Sequence changes in a minibinder against a bacterial glutaredoxin

The target was a bacterial protein of the glutaredoxin family, and the starting design was a 70-residue helical minibinder. All structures and binding outcomes described here came from computation, not from measurement.

Target sequence: MANFTRVEGKDKGRIELYAISTCVWCKKARNLLDERGVEYFYIYVDLLESEENSKIKEDIKKWNPLCSFPTLIFDGERCVVGFDEGKILKELG

Starting design: MNKKKKIIKRIIKILIKILLGKGTFTWEDYEELKELAAQAGNGFSFYQIGVLQIMLLKQLKKLKKKKKNN

The two are predicted to dock like this:
């Protein structure tokens, strides 16, 4: 079963990051969250076994039909597609 | 033969297109780049695509900044 990796930090709600391990914009998203010291969960979809990879991509498509990376989900309610520093910072308050 | 060089040029072309986009990287982009890296063979890994993205982004920012200042 695929598991997100938890990064410790300040509780700013539930932040989930769907990523590809070699994607520069995914790296920038993590750097931004790390710099802000917030708790978040991430998963590198490219590192998953094929069944888990397919299942996760279907989950992403519910929020982001293009299934592009990074995709960030805030509180299981709001989606930010791609590395959009302004939108991400707005969600962090 | 310049087969590896041609493959690397194709990878760079794809990366530039992605980096000029909206800060996203599709699964299809990932799969194409992974396949091309494998075809390039020894001395070029998928890790190096990560390094190339950083280098190209810096170069694209320089060109955009220079054009704007002119």
């Amino acid at each position: 079963m695929a598991n997100f990796t938890r990064v410790e930090g300040k509780d700013k709600g539930r932040i989930e990051l769907y990523a590809i391990s070699t994607c520069v914009w995914c790296k920038k998203a993590r750097n931004l969250l790390d710099e802000r010291g917030v708790e978040y969960f991430y998963i590198y979809v490219d590192l998953l076994e094929s069944e888990e990879n397919s299942k996760i991509k279907e989950d992403i498509k519910k929020w982001n039909p293009l299934c592009s990376f990074p995709t960030l989900i805030f509180d299981g309610e709001r989606c930010v597609v791609g590395f959009d520093e302004g939108k991400i910072l707005k969600e962090l308050g | 033969m310049n087969k590896k060089k041609k493959i690397i040029k194709r990878i760079i072309k794809i990366l530039i297109k992605i980096l000029l986009g909206k800060g996203t990287f599709t699964w299809e982009d990932y799969e194409e780049l992974k396949e091309l890296a494998a075809q390039a063979g020894n001395g070029f890994s998928f890790y190096q695509i990560g390094v190339l993205q950083i280098m190209l982004l810096k170069q694209l920012k320089k060109l955009k900044k220079k054009k704007k200042n002119n």

The binder met the target with three helices and the loop joining the first two. In that loop, G23 and F25 formed backbone hydrogen bonds with target F83 and F69, respectively. F25 also rested on target I20 and C23, and T24 on target S68 and V81. From helix 2, W27 lay against target I20, V45, D46, N53, K57 and F69, with Y30 alongside on I20 and D46.

In helix 1, L19 touched target W25. In helix 3, F46 rested on target T22, Q53 hydrogen-bonded to the backbone of target T22 and V24, and K61 lay near the like-charged target K28. Each variant was made from the current lead, initially this design, and compared with it.

1. Two loop substitutions, G to K at position 23 and T to Q at position 24, were together predicted to improve binding. K23 gave up the backbone bond to target F83, while Q24 kept the contact with target S68 and exchanged V81 for L66. Binder T26 also reached target L66, and binder L57 met target W25. The added packing may have outweighed the lost bond, but neither substitution could be credited alone. This variant became the current lead.

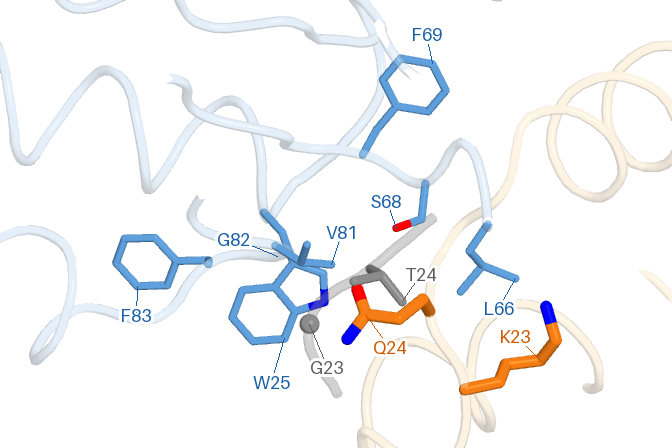
G23K and T24Q near target L66, S68, V81 and F83, with old side chains in gray, new ones in orange and target residues in blue. Dashes in these pictures mark polar contacts in a single prediction; the description keeps to bonds found in a majority of the models.

2. Changing L to R at position 19, in helix 1, was predicted to impair binding. Leucine had lain against target W25, whereas arginine only grazed it. Binder L57 also moved from W25 to target V24, although binder I18 gained contact with W25. The indole ring probably suited a compact nonpolar neighbor better than a flexible, charged one. L19 was retained.

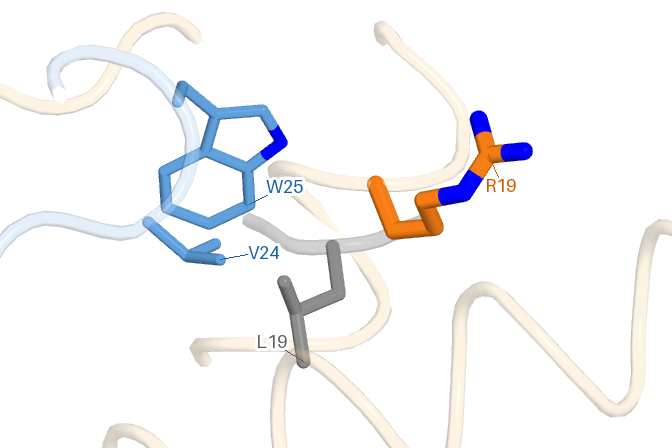
L19R with target V24 and W25.

3. The substitution of Q to A at position 53, in helix 3, scored below the current lead. Glutamine had hydrogen-bonded to the backbone of target T22 and V24 and leaned on V24, which alanine scarcely reached. A methyl group cannot replace an amide's hydrogen bonds, and this was the likely cost, though packing around target W25 and L66 also shifted. Q53 stayed.

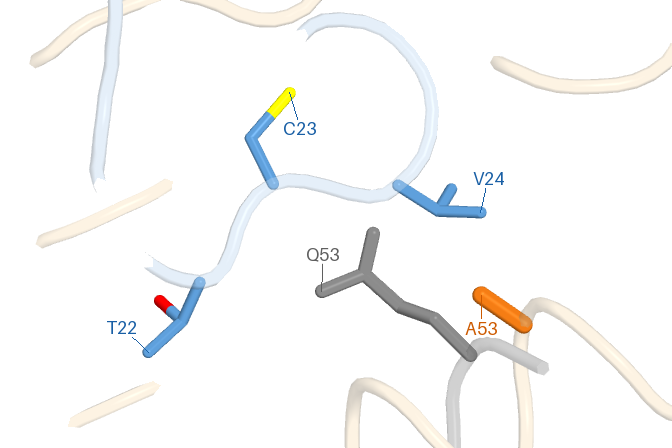
Q53A with target T22, C23 and V24.

4. Combining Q to T at position 24 with F to Q at position 25 was predicted to be neutral. T24 returned to target S68 and V81. Q25 lost target I20 but kept C23 and the backbone bond to F69, which needs no particular side chain. Binder K23 gained a backbone bond to target F83, while binder W27 lost one to target C67. Gains and losses may have balanced, and the lead was unchanged.

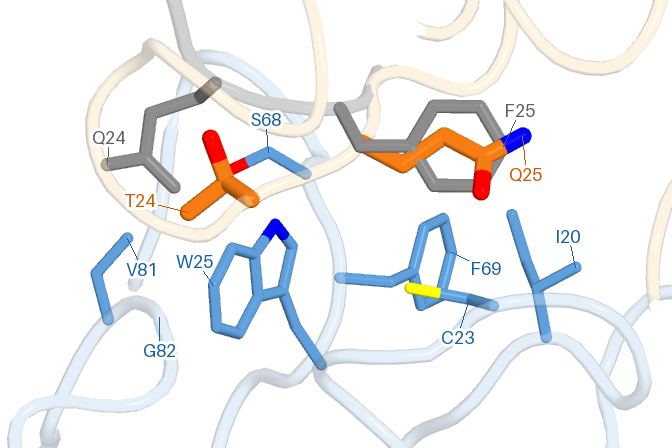
Q24T and F25Q near target I20, C23, S68, F69 and V81.

5. With E to K at position 35, in helix 2, the variant scored about level with the lead. Neither side chain made a lasting contact with the target, which probably explained why reversing the charge mattered so little. The substitution was not kept.

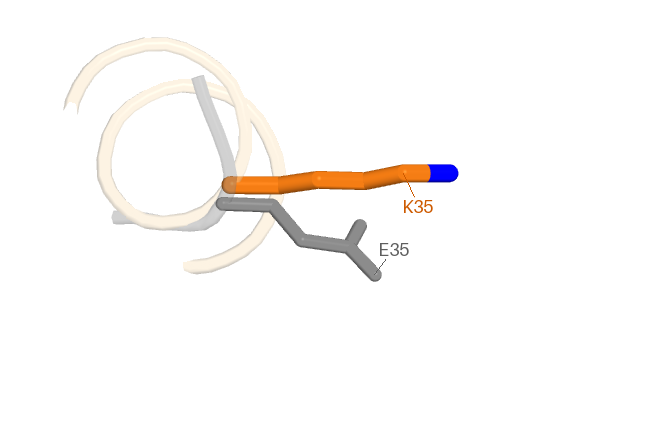
E35K, with no target residue close enough to be drawn.

6. Changing G to L at position 50, in helix 3, was predicted to be beneficial. Glycine had only brushed target T22. Leucine settled against both T22 and V24, and binder L57 gained contact with V24 as well. The larger side chain plausibly filled a gap, and leucine also favors a helix more than glycine does. This variant became the current lead.

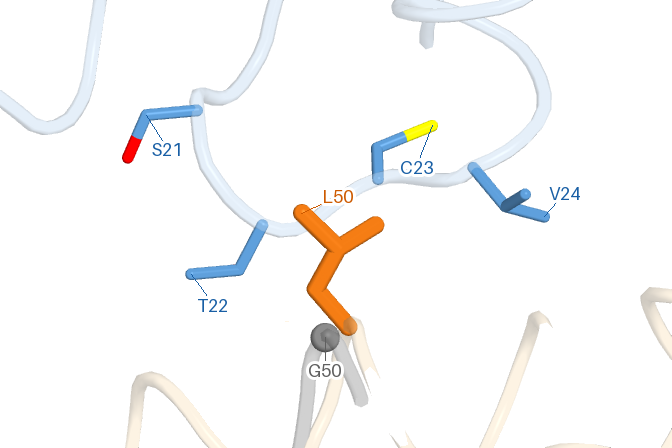
G50L beside target S21, T22, C23 and V24.

7. The pair F to Y at position 46 and Q to G at position 53 scored far below the lead. Y46 stayed on target T22 and added a hydrogen bond to it, but G53 lost all of glutamine's contacts. Binder L50 also left target V24, and L57 left target W25. Given variant 3, losing the glutamine was the likelier cause, although the tyrosine was never tested alone. Both substitutions were discarded.

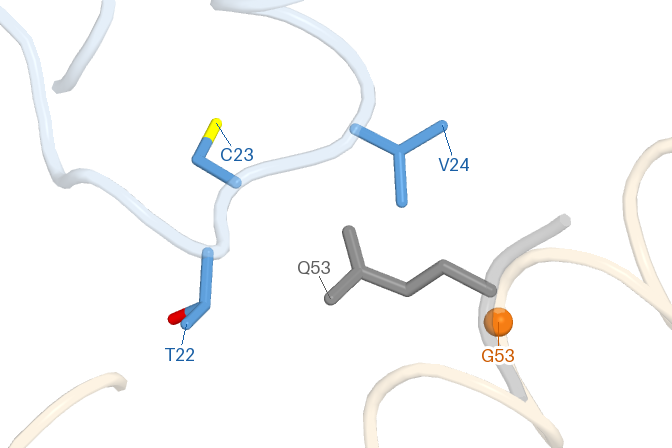
Q53G with target T22, C23 and V24.

8. Changing K to P at position 22, in the loop, was predicted to leave binding about the same. Lysine had made no stable contact, and proline merely skimmed target W25. Binder K23 engaged target W25 and F83, while Q24 left target L66 and V81 and binder I18 lost a backbone hydrogen bond to W25. The loop seemed to trade one set of contacts for a comparable one. K22 was retained.

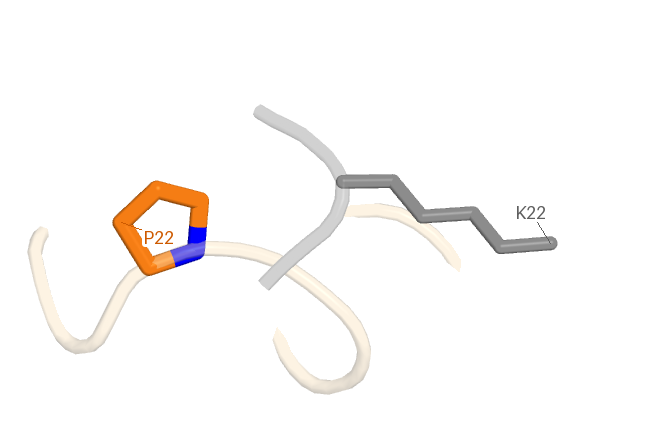
K22P, with the old binder laid onto the new pose and no target residue close enough to be drawn.

9. Two further loop substitutions, F to Y at position 25 and T to L at position 26, were jointly predicted to be neutral. Tyrosine reproduced phenylalanine's contacts with target I20, C23 and F69, as might be expected of so similar a ring. L26 only grazed target L66, on which threonine had rested. Neighboring contacts shifted as in variant 8, and the lead stood.

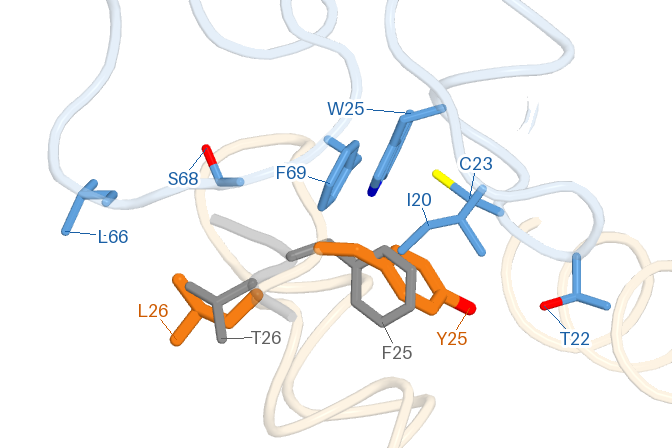
F25Y and T26L near target I20, C23, L66, S68 and F69.

10. The substitution of I to E at position 54, in helix 3, scored about the same as the lead. Isoleucine had hardly touched target V24, whereas glutamate formed a salt bridge with target K27. Such pairs often gain little because both charges must give up water, and the loss of binder I18's bond to target W25 may also have offset it. I54 remained.

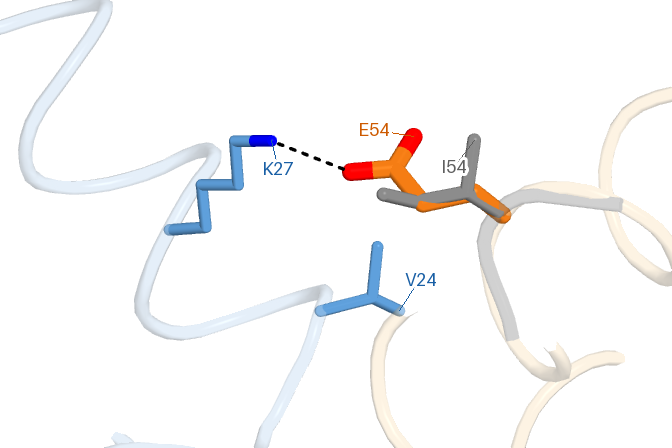
I54E with target V24 and K27.

11. Changing Q to R at position 53 was predicted to be deleterious. Arginine held none of glutamine's contacts. Helix 3 sat differently: binder Q48 took over the bonds to the backbone of target T22 and V24, and binder F44 met T22 as F46 and L50 left it. Arginine can donate hydrogen bonds, but its length and charge apparently did not fit this site. The variant was dropped.

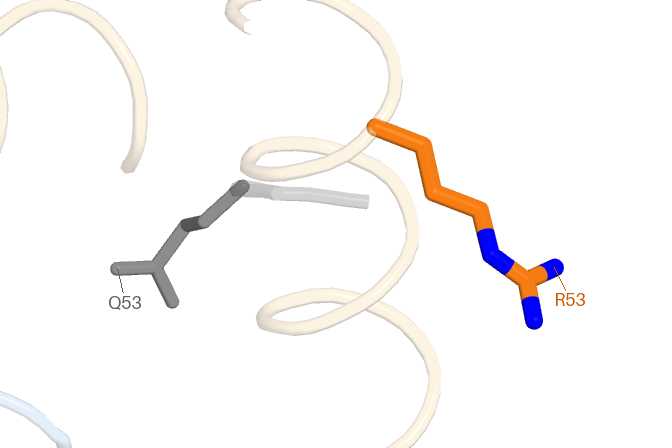
Q53R, with the old binder laid onto the new pose and no target residue close enough to be drawn.

12. A variant combining K to S at position 3, I to E at position 54 and L to I at position 60 was predicted to be neutral. Positions 3 and 60 had no persistent target contact before or after. E54 again paired with target K27, and binder I18 again lost its bond to target W25, in agreement with variant 10. None of the three was adopted.

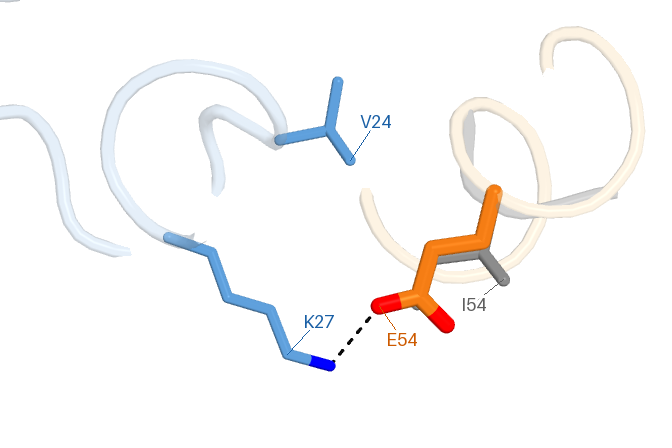
I54E beside target V24 and K27.

13. Changing I to D at position 18, in helix 1, was predicted to impair binding. The backbone hydrogen bond to target W25 gave way to a glancing contact. That bond had also vanished in neutral variants, so its loss did not explain the result. Aspartate may instead have been costly as a charge beside the indole, or as a poor helix former. I18 was kept.

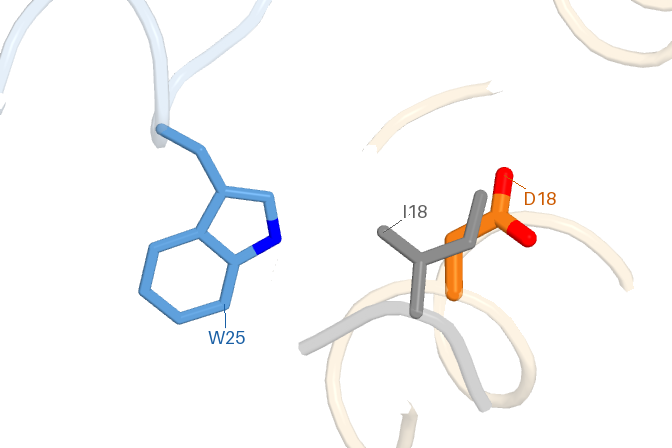
I18D with target W25.

14. With L to Y at position 50, the variant scored level with the lead. Tyrosine still covered target T22, although both it and binder L57 lost contact with target V24. Read with variant 6, this suggested that a substantial side chain over T22 mattered more than its exact shape. Leucine stayed.

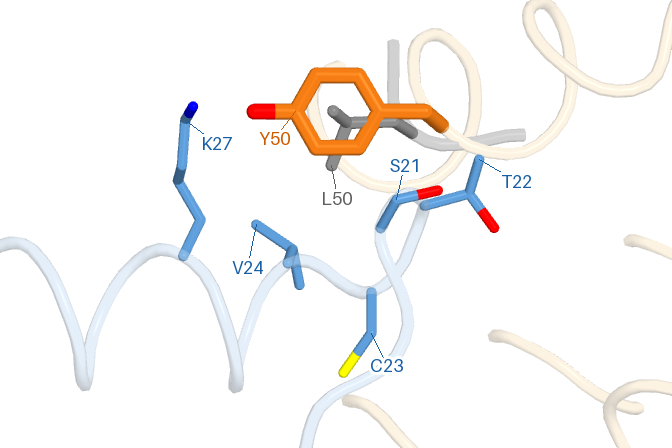
L50Y near target T22, V24 and K27.

15. Three substitutions, Q to S at position 24, F to Q at position 25 and Q to L at position 53, were together predicted to impair binding severely. S24 made only faint contacts, and Q25 lost target I20 while keeping C23 and F69. L53 had no firm contact, and binder L50 came away from target T22 and V24. Since Q25 had been tolerated in variant 4, suspicion fell mainly on L53, which has no amide, though S24 may have contributed. The lead was unchanged.

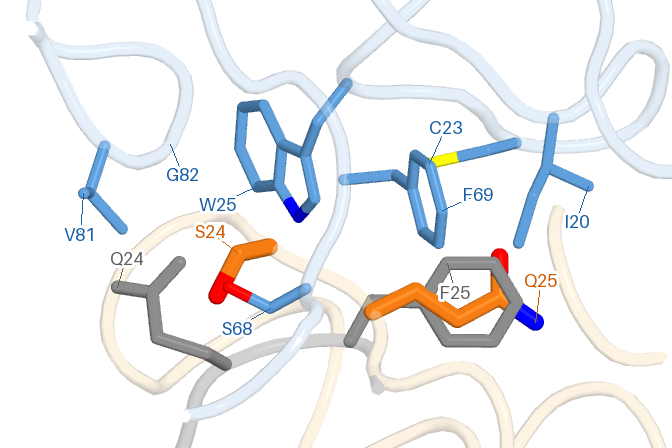
Q24S and F25Q near target I20, C23, S68, F69 and V81.

16. The combination of K to G at position 23, F to M at position 25 and E to D at position 28 scored above the lead. G23 restored the backbone bond to target F83, and M25 kept phenylalanine's contacts with target I20, C23 and F69. Position 28, in helix 2, remained clear of the target. Binder Q24 gained a hydrogen bond to target S68 while leaving L66 and V81. Flexible glycine and methionine may have let the loop seat better, but their effects were not separated. All three substitutions were kept.

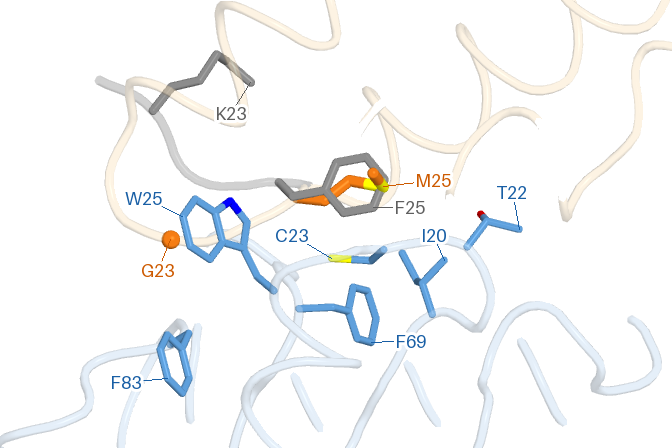
K23G and F25M near target I20, C23, F69 and F83.

Variant 16 was the best design overall. It scored far above the start, and its interface was predicted with confidence. Because position 23 had reverted, the net substitutions were T24Q, F25M, E28D and G50L.

Final design: MNKKKKIIKRIIKILIKILLGKGQMTWDDYEELKELAAQAGNGFSFYQILVLQIMLLKQLKKLKKKKKNN

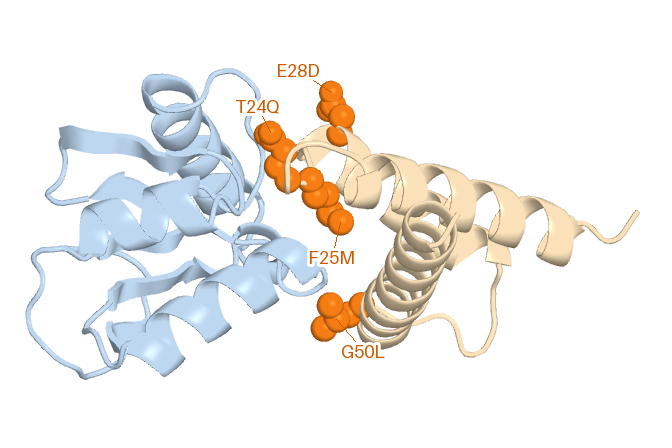
The whole final complex, with the target in pale blue, the binder in pale orange and side chains that differ from the start as orange spheres.

Against this target, the predictions favored glutamine at binder position 53, bonded to the backbone of target T22 and V24, with a sizable side chain such as leucine or tyrosine at position 50 over T22. They favored nonpolar residues at binder positions 18 and 19, beside target W25. The best loop made backbone bonds to target F83 and F69, with binder G23, Q24 bonded to target S68, and M25 on target I20 and C23, although position 25 appeared to tolerate several side chains. Binder W27 and Y30 covered the surface around target I20 and D46 in both the starting and final designs, but were never varied.

The changes to avoid, by these predictions, were replacing binder Q53 and placing aspartate at position 18 or arginine at position 19. A salt bridge to target K27 and a charge reversal away from the interface brought no predicted gain.